Client: The site on my target, a DUF6869 domain-containing protein from the PVC group, includes a tryptophan at the very end of the chain. My binder is a nanobody, numbered sequentially rather than by an antibody scheme.

The target is: MENANQIKKVSTLVDAWFAGEHTMFDSCTEEPEIAWQAILEISQRDLTDEQRALLAGGPLETLLSWHGGSFIDRVVDEAKRSPRFRHLLGGVWRQDMPEEIWERIIKLRKDVW

The starting nanobody is: QVQLVESGGGLVQAGGSLRLSCAVSGRTFSLKMSGWFRQAPGKEREFVATIFTGDGTTLYADSVKGRFTISRDTAKNMVFLQMNSLKIEDTALYYCAVSHYNVREYYYGAKFYNYWGQGTQVTVSS

Folding the sequences together gives this model.
């Protein structure tokens, strides 16, 4: 897989997200590295409260539900680096996450919204 | 990718009961909210009830609280709405809707639901 191809896939997901398309959920389960990069980029944009809720309770929660073990360290690192990302975690709910993943998330977040 | 088929609508006398069913099929993984909306002629579509798949939390519009109960059968991919003490004002086309989004402060907003059924008519007579 070429690096340029992955960058294009990420860009496509981000553009679709802002256009209101719900195409990221397949990537969250099937191509989680691509989904993670898209979530990171979206999280750094100027989001409305609604967009922030959708990002947290949609793609981010789905990624953690299906691939939490692979991404939790990166989530912790980003939350420590970015107060905006840490705030985003307040909209993530446990769903079917393993206890150890969920406990790490609740230790990071300040406000549940 | 997700198909919803409502059933169980019909004509019922005021004070009566009716149970709506919604069969959900297709790519149903990561669905997080299931809900019911309704629309009477000449009115805007309004929120009725939703249930969250993760913890089973149920939330209701004030107008139906205490009379309607939303539930689901995970094994059958079914969502139900038990409607008791029906009023003439409950007459509407009832829609099942589901979402990939777990949005606890926006559950009542139709735009936060990704897939919709075609609706089942409930008519309450005096």

Consultant: That tryptophan, W113, lies in a loop, but most of the site is helical, mixing hydrophobic residues such as F25 and L54 with acidic ones such as D26, E50 and E61. The nanobody meets it through CDR1 and CDR3. All structures and outcomes here are computed, and none is confirmed by experiment. Each step is compared with the baseline, the best design up to that point.

Client: Up, down or flat: how do R27->P and K111->L together affect binding?

Consultant: Far down, by prediction. The binder's R27, in CDR1, forms a salt bridge with target D26, and its K111, in CDR3, forms one with target E50. Neither replacement carries a charge, and the variant has no reliable modelled placement on the target. Losing those pairings is a plausible cause, though proline may also distort the loop. The start remains the baseline.

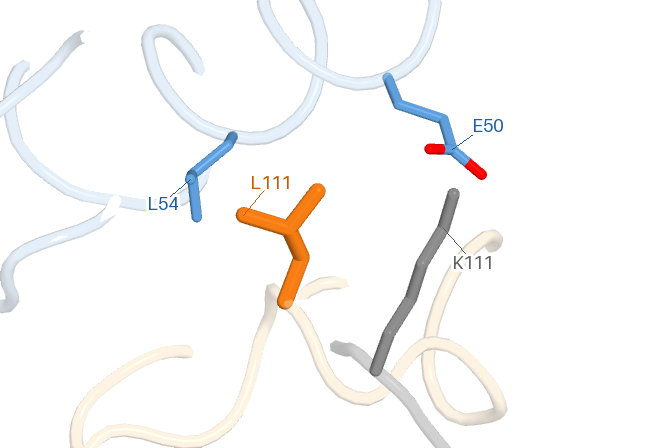
K111->L is shown near target E50 and L54, with the old side chain gray, the new one orange and target residues blue. Only one of the repeated predictions is pictured each time, with dashes for its possible hydrogen bonds; some don't hold up in repeat predictions, and the text doesn't count them.

Client: Is F29->L with G54->N affinity-enhancing, affinity-reducing or affinity-neutral?

Consultant: Affinity-reducing, the prediction says, so neither is kept. In CDR1, the binder's F29 rests against target T29 and W66, whereas leucine reaches only W66. In CDR2, asparagine presses against target Q95, which glycine only grazes. Either change could be responsible.

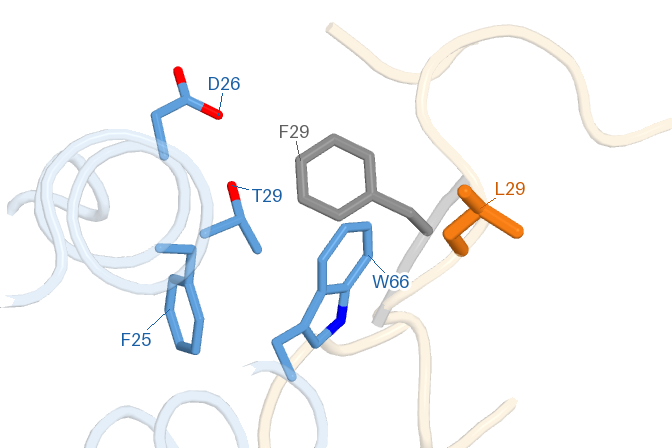
F29->L is shown with target F25, D26, T29 and W66.

Client: What happens to affinity when S30->F and G109->Q are introduced?

Consultant: Predicted affinity rises, and this becomes the baseline. The binder's small S30, in CDR1, hardly reaches target F25 and T62, while phenylalanine lies against both and against target T29. Position 109, in CDR3, has no consistent contact before or after, and the binder's N114 stops packing against target H22. The ring filling spare room is the likelier explanation, but the mutations are not separated.

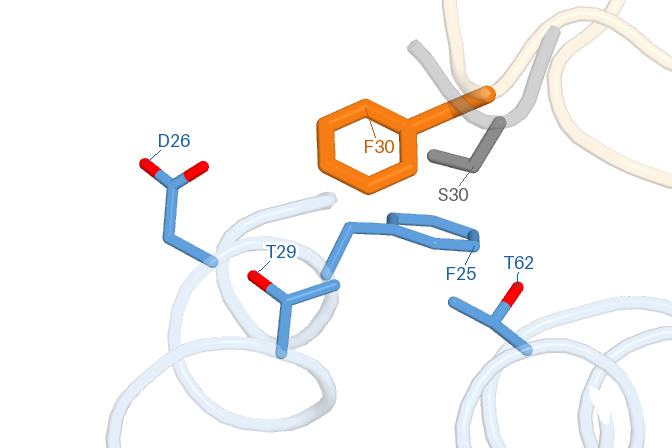
S30->F is shown with target F25, D26, T29 and T62.

Client: Is F112->L an upgrade, a downgrade or a lateral move?

Consultant: A predicted downgrade, so phenylalanine stays. This CDR3 ring covers target E50 and L54, and leucine holds only L54. The binder's F30 also loses target T62, and its E105 loses target W113. A broad ring seems to seat the loop better than a smaller hydrophobic side chain.

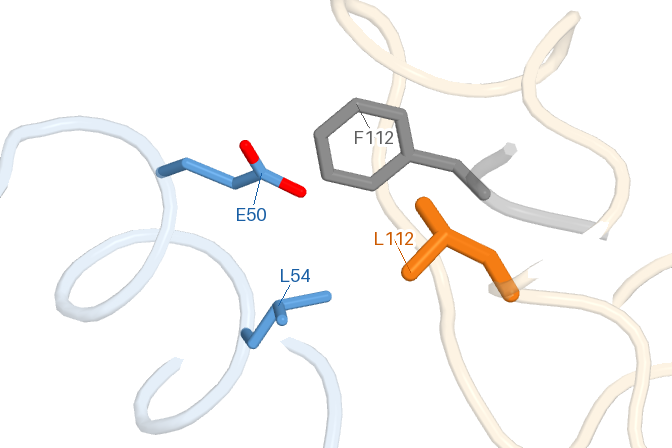
F112->L is shown with target E50 and L54.

Client: With R27->Q and Y106->E, would the complex be more or less stable?

Consultant: Much less stable in the prediction, and both are dropped. Glutamine only brushes target D26, where arginine has its salt bridge. The binder's Y106, in CDR3, lies on target E50 and A53, while glutamate finds no lasting contact, perhaps repelled by target D49 and E50. The binder's V103 also comes away from target L54. Both mutations make the binder more negative against an acidic surface, so either may hurt.

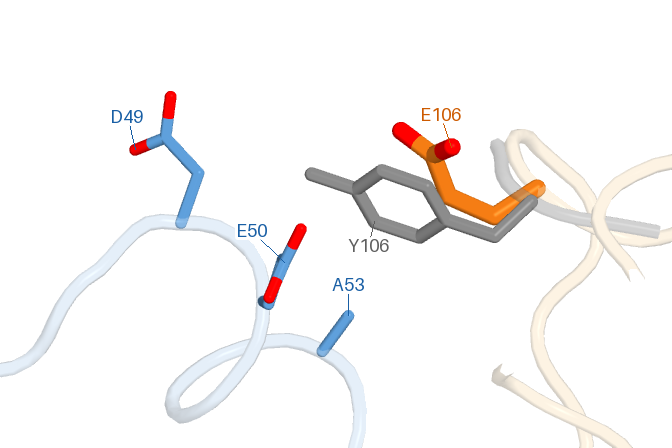
Y106->E is shown with target D49, E50 and A53.

Client: How does F30->W affect recognition of the target?

Consultant: Predicted recognition looks essentially the same, and the baseline keeps F30. Tryptophan retains target F25 and T29 and trades T62 for D26. The binder's K32, also in CDR1, loses its salt bridge to target E61 and its hydrogen bonds to the backbone of target G57 and G58. The bigger ring appears to fit without any net benefit.

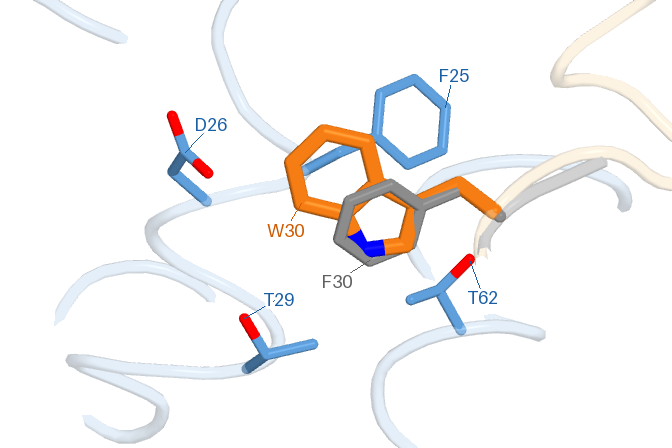
F30->W is shown with target F25, D26, T29 and T62.

Client: Does G54->L send binding up, down or nowhere?

Consultant: Sharply down, as modelled, so glycine stays. Leucine packs against target Q95, which the binder's G54 only skims, while the binder's E105 loses target W113. These contacts hardly explain so large a fall. Since the asparagine variant also falls, CDR2 may need glycine's small size or backbone freedom here.

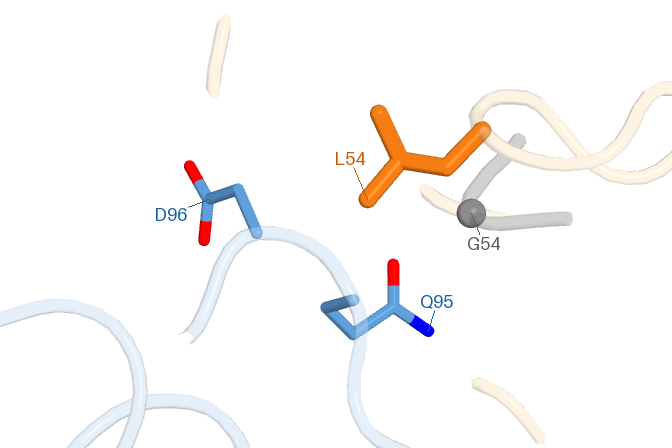
G54->L is shown with target Q95 and D96.

Client: How would you categorise Y101->L?

Consultant: Strongly affinity-reducing, by prediction, and it is not kept. The binder's Y101, in CDR3, hydrogen-bonds to target H22 and nestles among W17, H22, F25, L54 and G58. Leucine touches H22, T23 and L54 and cannot make that bond. The binder's F30 also shifts from target T29 and T62 to W66, and its E105 leaves target W113. Tyrosine probably anchors more than its own corner of the interface.

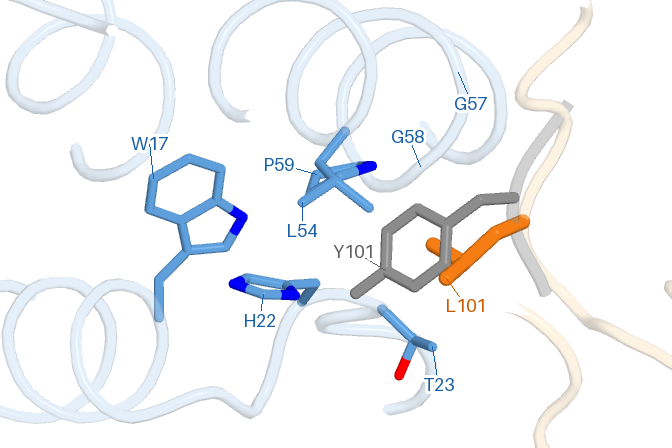
Y101->L is shown with target W17, H22, T23, L54, G57, G58 and P59.

Client: What happens to affinity with E105->L?

Consultant: Affinity is expected to rise, and L105 joins the baseline. Both side chains at this CDR3 position lie against target W113, so the partner is unchanged. I infer that a nonpolar leucine suits the indole ring better than glutamate, whose charge is costly to shield from water.

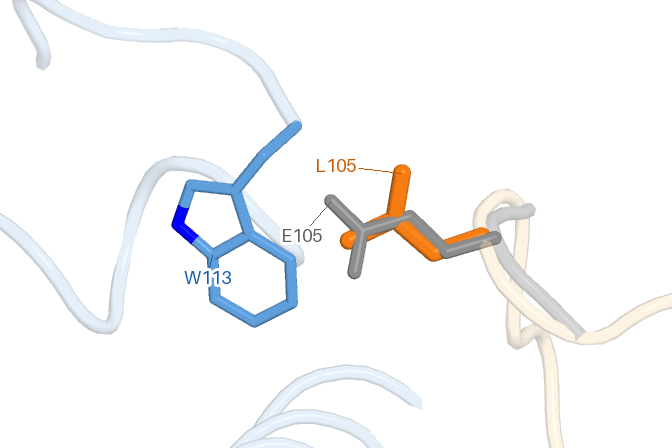
E105->L is shown with target W113.

Client: On this baseline, is Y101->L an upgrade, a downgrade or a lateral move?

Consultant: A predicted downgrade, though less severe than before, and tyrosine stays. Leucine again gives up the hydrogen bond to target H22 and the packing with F25 and G58, while picking up T23. The binder's F30 moves from target T62 to W66. This time the contact with target W113 survives, which might soften the loss.

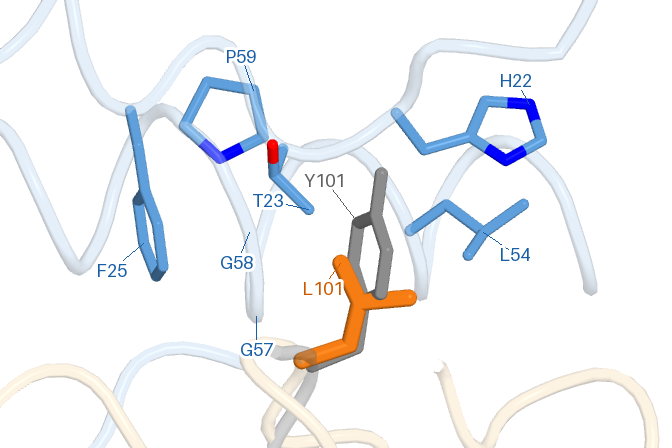
Y101->L is shown with target H22, T23, F25, L54, G57, G58 and P59.

Client: Would F30->W now make the complex more or less stable?

Consultant: About equally stable in the model, so the baseline stands. Tryptophan again exchanges target T62 for D26. The binder's K32 loses its bonds to the target's G57 and G58 backbone, and rests against E61 without the salt bridge. The repeat suggests that either ring serves at position 30.

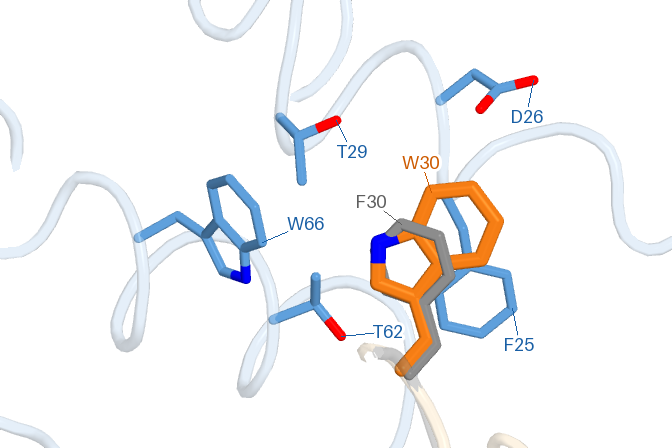
F30->W is shown with target F25, D26, T29, T62 and W66.

Client: What does H100->L do to recognition?

Consultant: Predicted recognition improves, and L100 is carried forward. The binder's H100, in CDR3, contacts target F25, while leucine contacts both F25 and H22. A nonpolar side chain probably fits those rings better. The binder's K32 again swaps its salt bridge and its bonds to the target backbone for simple packing on target E61, so those polar links appear dispensable.

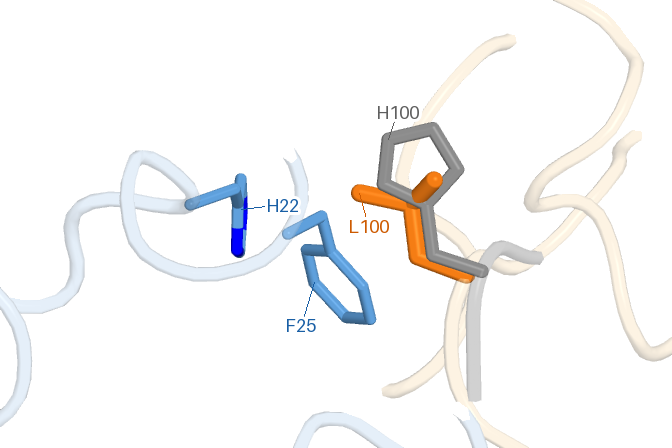
H100->L is shown with target H22 and F25.

Client: Up, down or flat for F30->L with Y106->H?

Consultant: Down, by prediction, and neither is adopted. Leucine only grazes target F25, T29 and T62, where the binder's F30 sits firmly. Histidine likewise only grazes target E50 and A53, where Y106 sits, and the binder's K32 stops packing on target E61. Both replacements may be too small, but I cannot divide the loss between them.

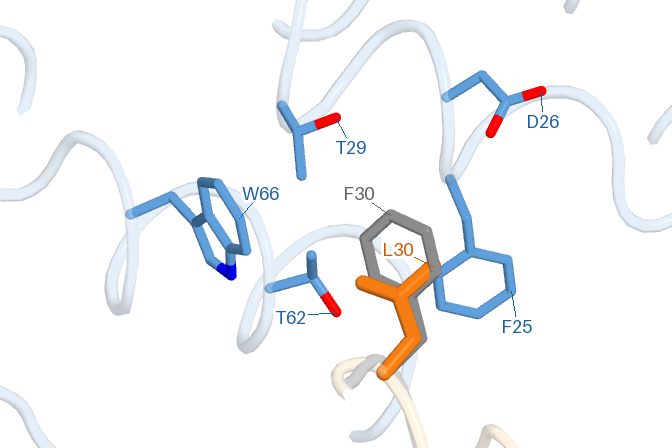
F30->L is shown with target F25, D26, T29, T62 and W66.

Client: Which category does Y101->S fall into?

Consultant: Affinity-reducing, as computed, so Y101 remains. Serine loses the hydrogen bond to target H22 and makes only glancing contact with F25, L54 and G58. The binder's K32 regains its salt bridge to target E61 and its bond to the G57 backbone, without rescuing the result. Taken with leucine, this suggests that neither a hydroxyl nor hydrophobic bulk alone replaces tyrosine.

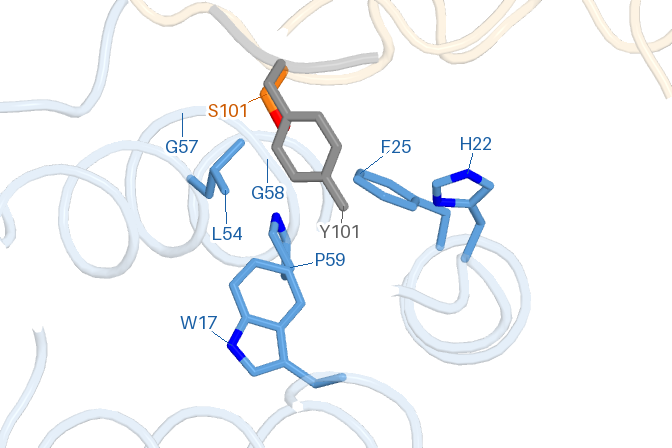
Y101->S is shown with target W17, H22, F25, L54, G57, G58 and P59.

Client: What happens to affinity if Q109->D goes in?

Consultant: Predicted affinity holds steady, and the baseline keeps glutamine. The binder's Q109 now just brushes target E50, and aspartate puts a like charge near it. The lack of a clear penalty suggests a peripheral position where water can screen the repulsion.

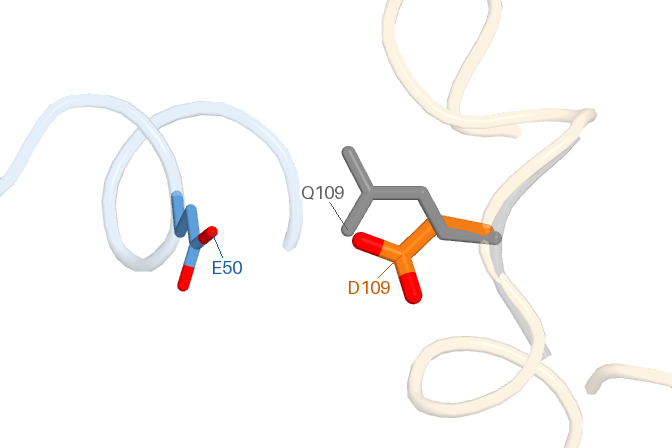
Q109->D is shown with target E50.

Client: Is F30->Y with Y106->T an upgrade, a downgrade or a lateral move?

Consultant: A downgrade in the prediction, so both are set aside. Tyrosine at binder position 30 keeps phenylalanine's packing and adds hydrogen bonds to target D26, T29 and the F25 backbone. Threonine at 106 loses hold of target E50 and A53, and the binder's V103 loses target L54. I suspect threonine, but this pairing cannot show what Y30 does alone.

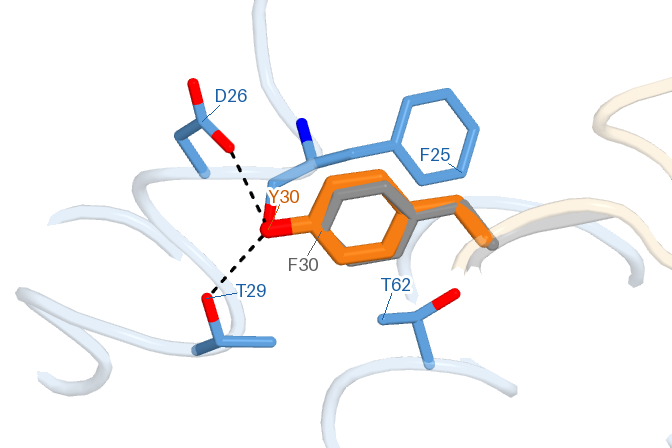
F30->Y is shown with target F25, D26, T29 and T62.

Client: Would N114->D leave the complex more or less stable?

Consultant: About equally stable, as predicted, and asparagine stays. The binder's N114, in CDR3, hydrogen-bonds to target H22, which aspartate scarcely meets. Meanwhile the binder's Y101 gains contact with target P59, and its K32 stops packing on target E61. The hydrogen bond seems to matter little, or the rearrangement offsets it.

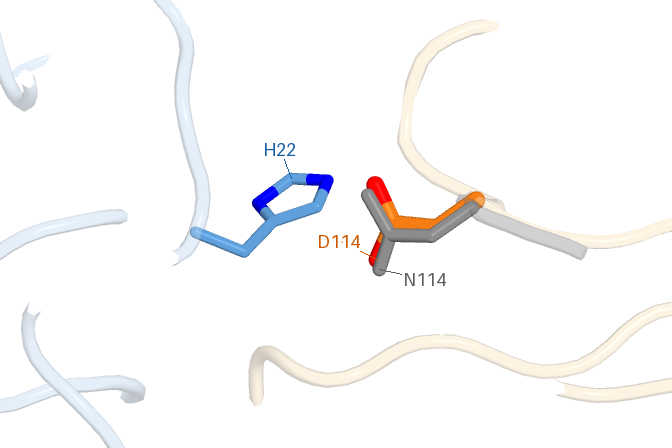
N114->D is shown with target H22.

Client: How does Y106->L affect recognition?

Consultant: Predicted recognition suffers, and it is not kept. Tyrosine spans target E50 and A53, whereas leucine only skims A53. The binder's F30 gains target D26, but its V103 loses target L54, as it does in the glutamate and threonine variants. This mutation isolates position 106, and suggests that the long, flat ring covers this helix and supports the neighbouring loop.

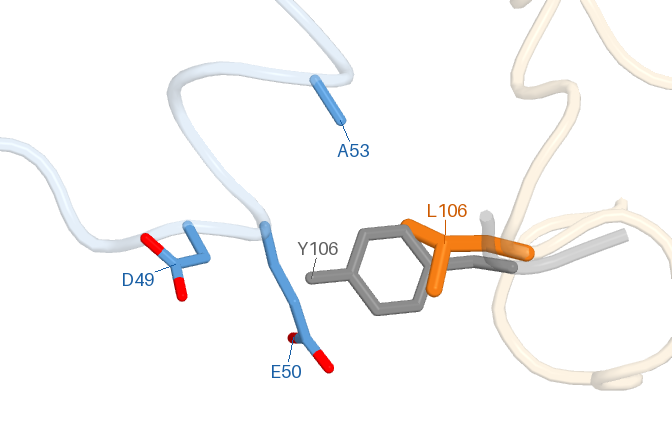
Y106->L is shown with target D49, E50 and A53.

Client: Which design is best overall?

Consultant: The one carrying S30->F, G109->Q, E105->L and H100->L. Its predicted binding is far better than the start's, and its interface is modelled with confidence.

Its sequence is: QVQLVESGGGLVQAGGSLRLSCAVSGRTFFLKMSGWFRQAPGKEREFVATIFTGDGTTLYADSVKGRFTISRDTAKNMVFLQMNSLKIEDTALYYCAVSLYNVRLYYYQAKFYNYWGQGTQVTVSS

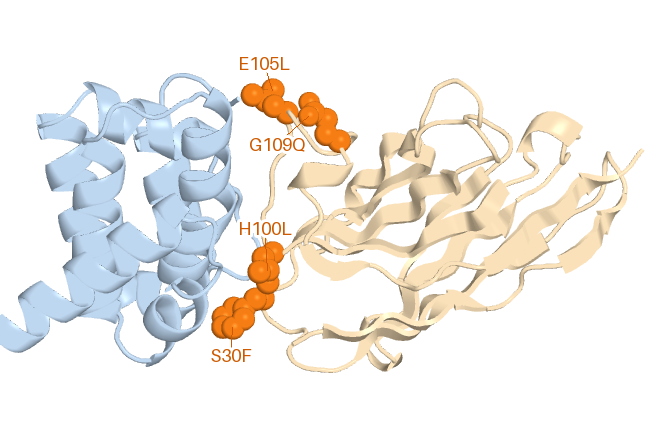
The whole final complex shows the target in pale blue and the binder in pale orange, with side chains that differ from the start as orange spheres.

Client: So what does this target want from a binder?

Consultant: The predictions favor broad rings against its helices: binder Y101 between target H22, F25 and L54, binder Y106 over target E50 and A53, and binder F112 on target E50 and L54. They favor phenylalanine or tryptophan at binder position 30, against target F25 and T29, although that evidence comes partly from paired mutations. Leucine is preferred at binder positions 100 and 105, facing target H22 and F25 and target W113 respectively.

They also favor keeping binder R27 and K111 opposite target D26 and E50, and binder F29 against target W66, though none is changed alone. Binder positions 109 and 114 each tolerate aspartate. What the predictions warn against is shrinking the aromatic side chains, putting bulk at binder G54, and removing positive charge or adding negative charge at the contacts with the target's acidic helices.